The target is a DUF6894 domain-containing protein from Sphingomonas.

Target sequence: MPAYSFHLCTLDTSRPIKNDHHEFPDVGAALAEAARIGRGMIRQRVRRKPCELRARLDVRDEGDAPVARILLAELARQMS

Starting nanobody, numbered sequentially along the chain: QVQLVESGGGLVQAGGSLRLSCAASGFTHPVWRMEWYRQAPGKEREGAAGILASGHGTRYADSVKGRFTISRDNAKNTVYLQMNSLKPEDTAVYYCNVIAFETPAIELWYWGQGTQVTVSA

The two are predicted to dock like this:
Amino acid sequence: MPAYSFHLCTLDTSRPIKNDHHEFPDVGAALAEAARIGRGMIRQRVRRKPCELRARLDVRDEGDAPVARILLAELARQMS
Amino acid sequence: QVQLVESGGGLVQAGGSLRLSCAASGFTHPVWRMEWYRQAPGKEREGAAGILASGHGTRYADSVKGRFTISRDNAKNTVYLQMNSLKPEDTAVYYCNVIAFETPAIELWYWGQGTQVTVSA
Repeated sequence: MPAYSFHLCTLDTSRPIKNDHHEFPDVGAALAEAARIGRGMIRQRVRRKPCELRARLDVRDEGDAPVARILLAELARQMS
Repeated sequence: QVQLVESGGGLVQAGGSLRLSCAASGFTHPVWRMEWYRQAPGKEREGAAGILASGHGTRYADSVKGRFTISRDNAKNTVYLQMNSLKPEDTAVYYCNVIAFETPAIELWYWGQGTQVTVSA
């Protein structure tokens, strides 16, 4: 199965959310998990600083190339 | 099925020129930008040039400004990279990258297989 990793990216930084790559059947399945993570982060913002919503959540392939990106500010806007 | 086909790479002497092409097809989501990235052995993939799908708005890495020109065919999903005054430091695999919106919150990033550019001293 293909492996993907999830990274929280700001203007200047990128950090992994989960250690190492995780196996999914395809990019669609990996993106669905990333979206779940992103929505969780947005829901928790009541107790967190809003600046984290300027971040992007990357889905990267085994070669560390981004294959999908979630724009957290826009996702938050769509959830309200 | 999305396909990105790069062509135009090769071996060239320093000071020479190459023109890369990327033919894009099979998109079911709106494309909003097309870019060229490059990756030298042992280094991270870096953006070299980008163009908005509207054709308005280009960007270049500082290392290639004035030497590289990105363009697209108005009638086609084809992007070009004209590379002039090539230097050995430009040696890399060049990747076509197309970015489409699945939703306003979600970008899908598509990559070609890459085309080798080698610039000899």

All structures here were computed rather than measured, as was every verdict on whether binding rose, fell or held steady.

## Phe101Tyr and Ile106Phe

Predicted affinity after Phe101Tyr and Ile106Phe, both in the binder's CDR3 loop, was reduced. Tyr101 lost a faint contact with target Leu71. Ile106 had rested against target Leu31, whereas the larger Phe106 lay against Ala35, Ile70 and Leu75. Binder Glu107 also gained contact with target Leu71, so the contacts offered no clear reason for the drop.

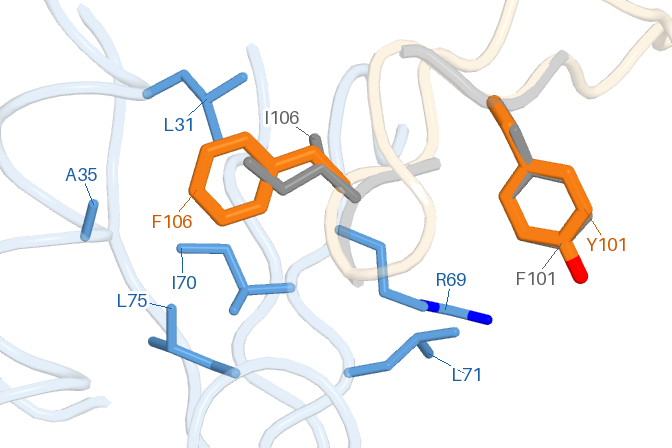
Ile106Phe and Phe101Tyr near target Leu31, Ala35, Ile70, Leu71 and Leu75, with old side chains gray, new ones orange and target residues blue. In every panel, a dashed line is a polar contact in that particular model; the description keeps to bonds found in a majority of the models.

## His29Tyr and Thr103Asn

Introduced together, His29Tyr and Thr103Asn were a neutral change for predicted binding. Position 29, in CDR1, made no lasting target contact either way. In CDR3, Thr103 had only grazed target Gln78, while Asn103 hydrogen-bonded to it, and binder Glu107 settled against target Arg69. These additions brought no net gain.

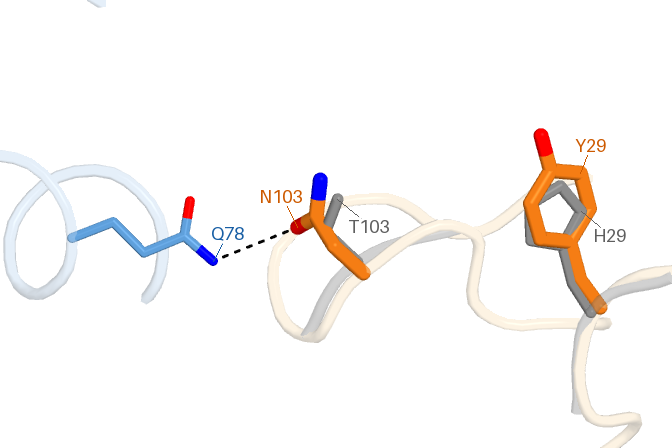
Thr103Asn and His29Tyr, shown with target Gln78.

## Ile106Ala and Glu107Asp

Ile106Ala and Glu107Asp left the nanobody a far weaker binder in the prediction, with no reliable placement on the target. Alanine removed most of the side chain that had met target Leu31. Aspartate shortened a residue whose backbone bonded to target Arg69. Lost hydrophobic contact was a plausible cause, though neither edit was isolated.

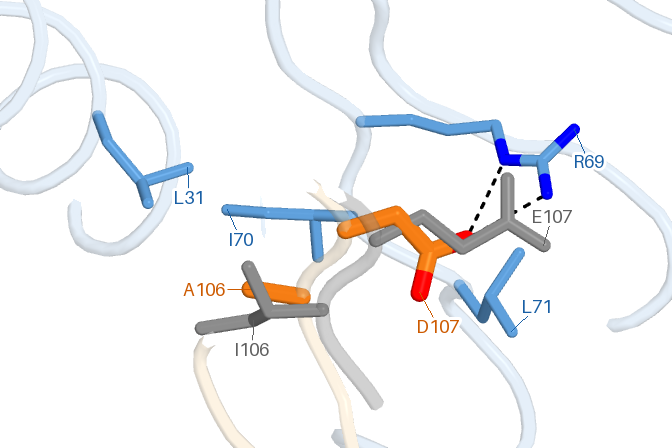
Glu107Asp and Ile106Ala with target Leu31, Arg69, Ile70 and Leu71.

## Ile106Val

What Ile106Val did, basically, was leave predicted binding as it was. Valine is a carbon smaller but similarly branched, and it still reached target Leu31, apparently doing the same job. The starting design remained the running best.

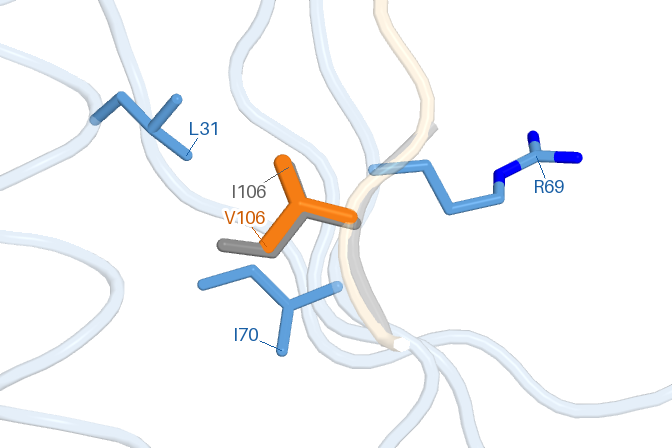
Ile106Val beside target Leu31, Arg69 and Ile70.

## Thr103Gln

Predicted affinity after Thr103Gln improved, making this variant the running best. Glutamine turned threonine's marginal contact with target Gln78 into a hydrogen bond, a natural pairing of amides. Asparagine had bonded there too without a gain, so glutamine's longer reach may have allowed better geometry, though the accompanying His29Tyr clouded that comparison.

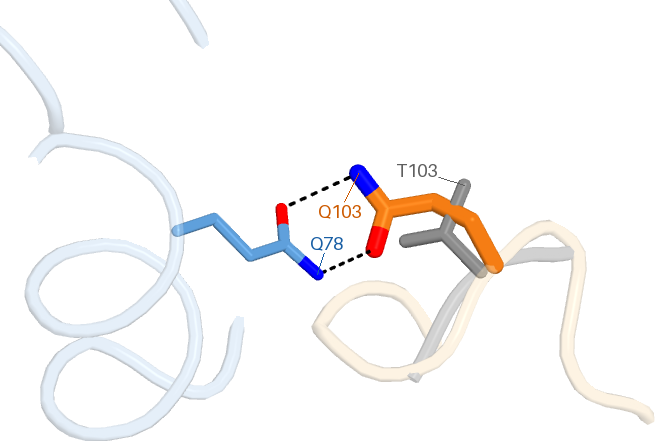
Thr103Gln next to target Gln78.

## Phe101Tyr

On its own, Phe101Tyr was a neutral change for computed binding. With the added hydroxyl, the ring no longer brushed target Leu71, suggesting that this contact was worth little.

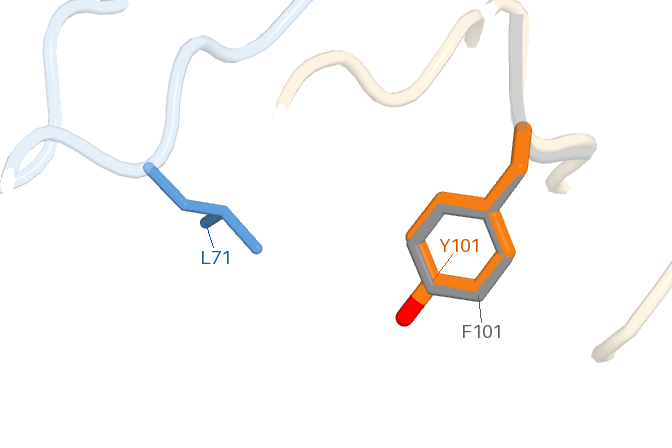
Phe101Tyr with target Leu71.

## Gln103Val and Leu108Gly

Gln103Val and Leu108Gly left the design a far weaker predicted binder, without a trustworthy bound structure. Valine's side chain cannot hydrogen-bond to target Gln78. Glycine removed a CDR3 leucine that had skimmed target Leu31, Val67 and Ala68, and may also have loosened the loop.

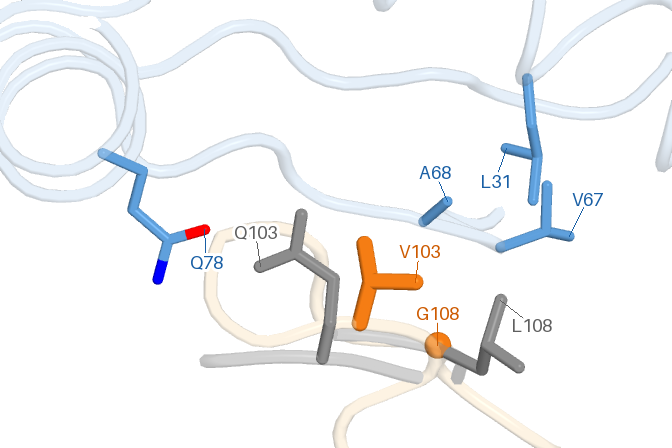
Leu108Gly and Gln103Val with target Leu31, Val67, Ala68 and Gln78.

## Pro104Ala and Ile106Glu

Pro104Ala and Ile106Glu sharply reduced predicted binding, and the complex could not be modelled with confidence. Pro104 had leaned on target Glu74, and its ring probably stiffened CDR3. Glutamate brought a charge to the position facing the target's oily Leu31. Either could have done the damage.

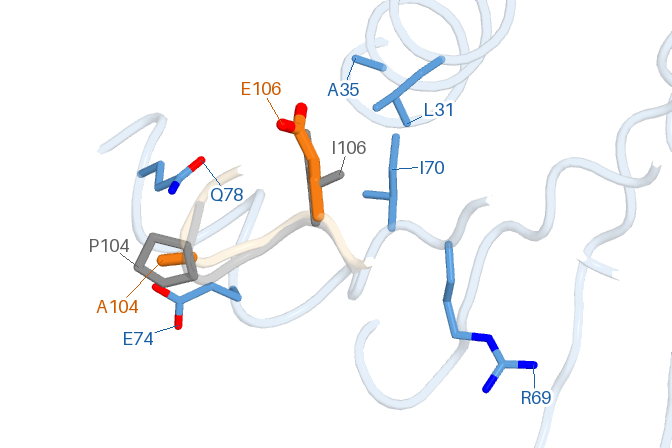
Ile106Glu and Pro104Ala with target Leu31, Ala35, Ile70 and Glu74.

## Ala105Ser and Ile106Leu

Predicted affinity after Ala105Ser and Ile106Leu was reduced. Like alanine, Ser105 formed a backbone hydrogen bond with target Leu71 and nestled against Glu74 and Leu75. It also bonded to target Gln78, but binder Gln103 lost its own bond there. Leu106 only brushed target Leu31, Ala68, Arg69 and Ile70, suggesting a looser fit than isoleucine's.

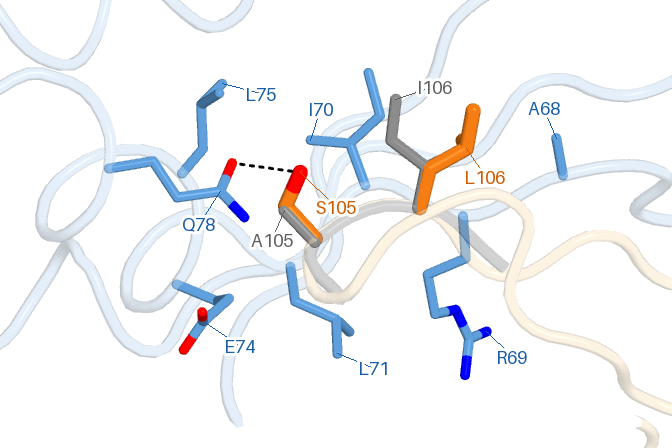
Ala105Ser and Ile106Leu with target Ile70, Leu71, Glu74, Leu75 and Gln78.

## Gln103Glu and Ala105Lys

Introduced into this binder, Gln103Glu and Ala105Lys were a major setback for predicted binding, and no dependable binding arrangement emerged. Glutamate replaced the amide facing target Gln78 with a charge. Lysine might have paired with target Glu74, but was perhaps too long for alanine's spot beside Leu75.

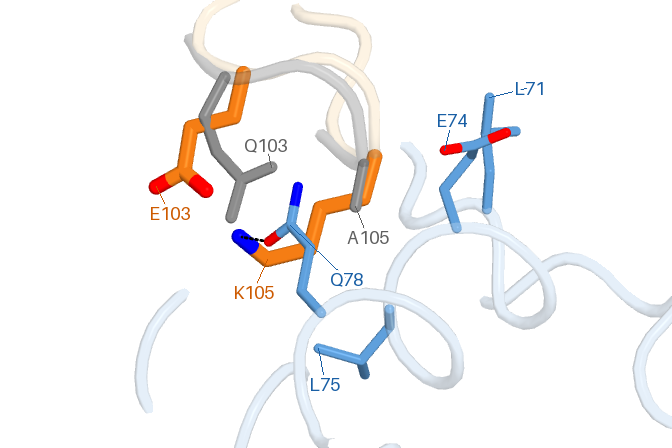
Ala105Lys and Gln103Glu with target Leu71, Glu74, Leu75 and Gln78.

## Ala48Val and Ile106Phe

Ala48Val and Ile106Phe left the nanobody a stronger predicted binder, and both joined the running best. Position 48, in the framework, stayed clear of the target. Phe106 kept isoleucine's contact with target Leu31 and added Ala35, Ile70 and Leu75, a hydrophobic patch well suited to an aromatic ring.

In the earlier, weaker variant with Phe106, the ring had missed Leu31. Its benefit may therefore depend on how the rest of the binder positions it, and Val48 could have contributed indirectly.

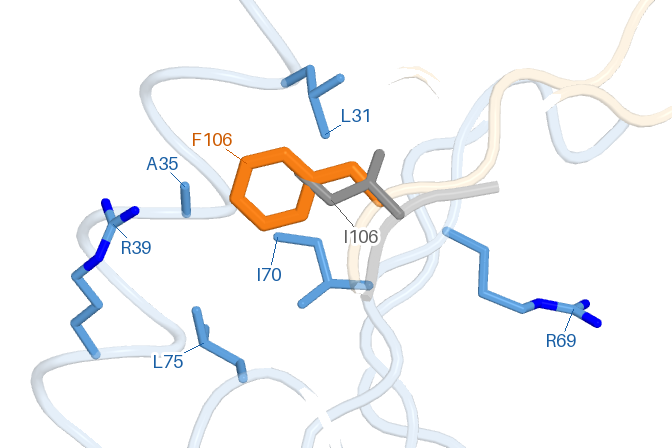
Ile106Phe among target Leu31, Ala35, Arg39, Ile70 and Leu75.

## Ser54Asp and Phe101Lys

What Ser54Asp and Phe101Lys did was boost predicted binding, and both were carried forward. Position 54, in CDR2, had no steady contact with the target before or after, and Lys101 merely grazed target Leu71, as phenylalanine had. The contacts did not explain the gain.

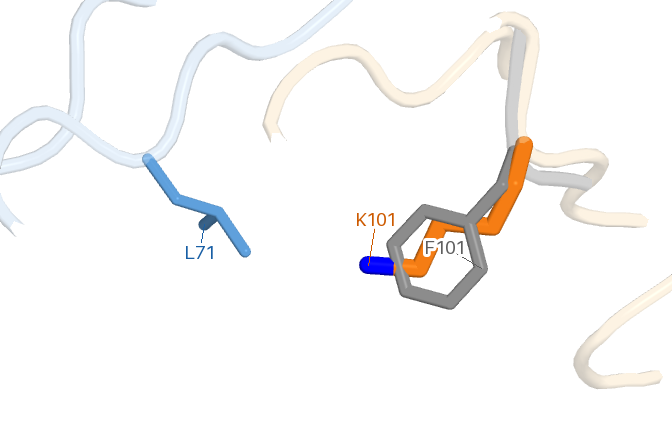
Phe101Lys near target Leu71.

## Glu102Pro and Ala105Asn

Predicted affinity after Glu102Pro and Ala105Asn was greatly reduced. Pro102 gave up glutamate's light touch on target Leu31 and may have bent CDR3. Asn105 retained alanine's contacts and hydrogen-bonded to target Gln78, but binder Gln103 again lost that partner, and Phe106 slipped off target Leu75. As with serine, a polar side chain at 105 seemed to compete with Gln103.

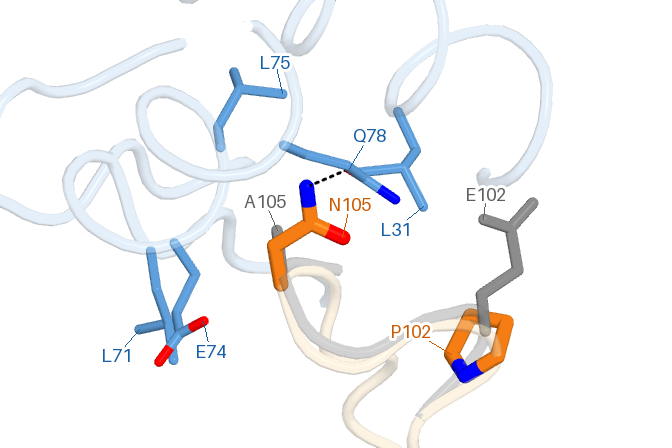
Ala105Asn and Glu102Pro with target Leu31, Leu71, Glu74, Leu75 and Gln78.

## Glu107Gln and Leu108Met

Together, Glu107Gln and Leu108Met were a large setback for computed binding, despite closer contacts. Gln107 kept the backbone bond to target Arg69 and also lay against that residue. Met108 pressed on target Val27 and Leu31, which leucine had only skimmed, and binder Trp109 gained target Ala68. None of this accounted for the loss, but removing a negative charge near Arg69 might have mattered.

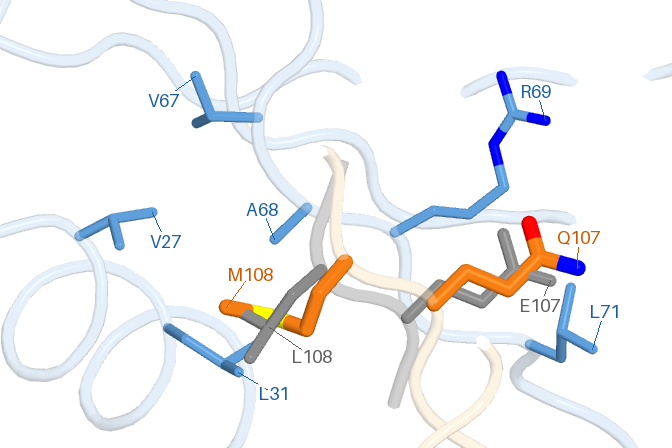
Glu107Gln and Leu108Met with target Val27, Leu31, Val67, Ala68 and Arg69.

## Ala105Ser and Glu107Tyr

Ala105Ser and Glu107Tyr left the design a weaker binder in the prediction. Ser105 once more bonded to target Gln78 while binder Gln103 let go, and Phe106 lost target Leu75. Tyr107 preserved the backbone bond to target Arg69 and reached Leu71, and binder Trp109 met target Ala68. Those gains apparently did not offset the disrupted contacts or the missing charge.

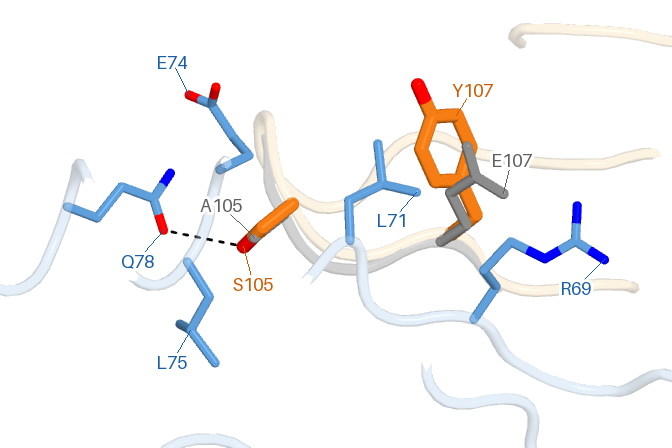
Ala105Ser and Glu107Tyr with target Arg69, Leu71, Glu74, Leu75 and Gln78.

## Phe106Ala and Leu108Ile

Phe106Ala and Leu108Ile reduced predicted binding. Ala106 still touched target Leu31 but gave up Ala35, Ile70 and Leu75. Binder Ile108 and Glu102 both closed in on Leu31, while binder Trp111 lost target Ala65. Extra contact with Leu31 seemed a poor substitute for the ring's broad coverage.

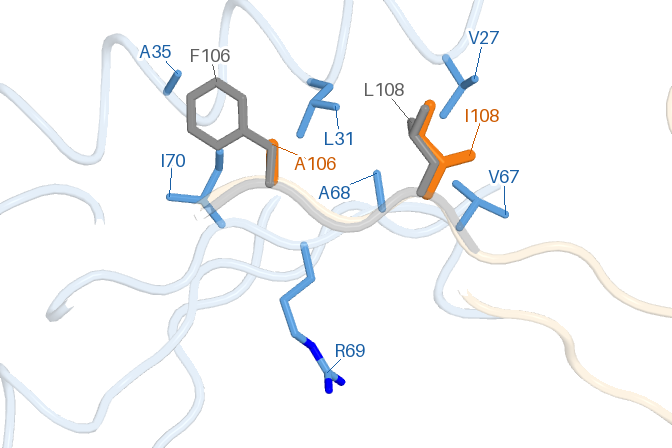
Phe106Ala and Leu108Ile with target Val27, Leu31, Ala35, Val67 and Ile70.

## What this target wants

The best design overall carried Ala48Val, Ser54Asp, Phe101Lys, Thr103Gln and Ile106Phe. It was predicted to bind far better than the start, with moderate confidence in the modelled interface.

Final sequence: QVQLVESGGGLVQAGGSLRLSCAASGFTHPVWRMEWYRQAPGKEREGVAGILADGHGTRYADSVKGRFTISRDNAKNTVYLQMNSLKPEDTAVYYCNVIAKEQPAFELWYWGQGTQVTVSA

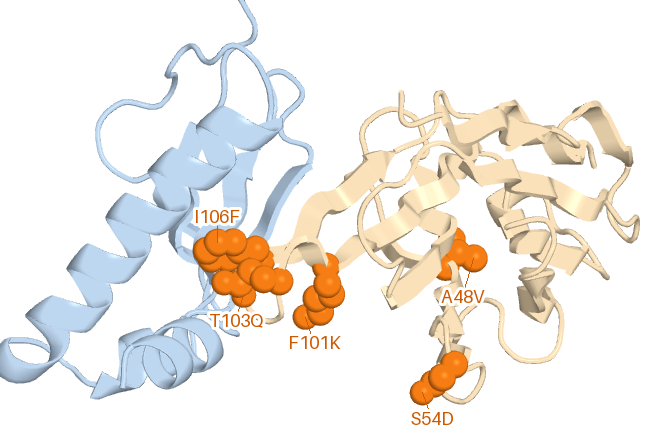
The whole final complex, with the target pale blue, the binder pale orange and side chains that differ from the start as orange spheres.

The predictions favor a CDR3 lying along the target's strand, with backbone hydrogen bonds from binder Ala105, Glu107 and Trp109 to target Leu71, Arg69 and Val67. Trp109 also covers target Pro66, Val67 and Arg69, while framework Trp111 rests on Ala65 and Pro66 and bonds to the latter's backbone. Neither tryptophan was varied.

Among the binder's side chains, they favor glutamine at 103 to reach target Gln78, proline at 104 against Glu74, and a small, nonpolar alanine at 105. Position 106 wants a hydrophobe: isoleucine and valine served equally, and phenylalanine did best in a design where it spanned target Leu31, Ala35, Ile70 and Leu75. Glu107 and Leu108 are worth keeping, while 101 need not be aromatic.

The predictions argue against polar or long residues at 105, alanine or a charge at 106, and losing the glutamate at 107, although all of this evidence came from paired edits. They also caution against chasing new contacts, which repeatedly appeared in variants expected to bind less well.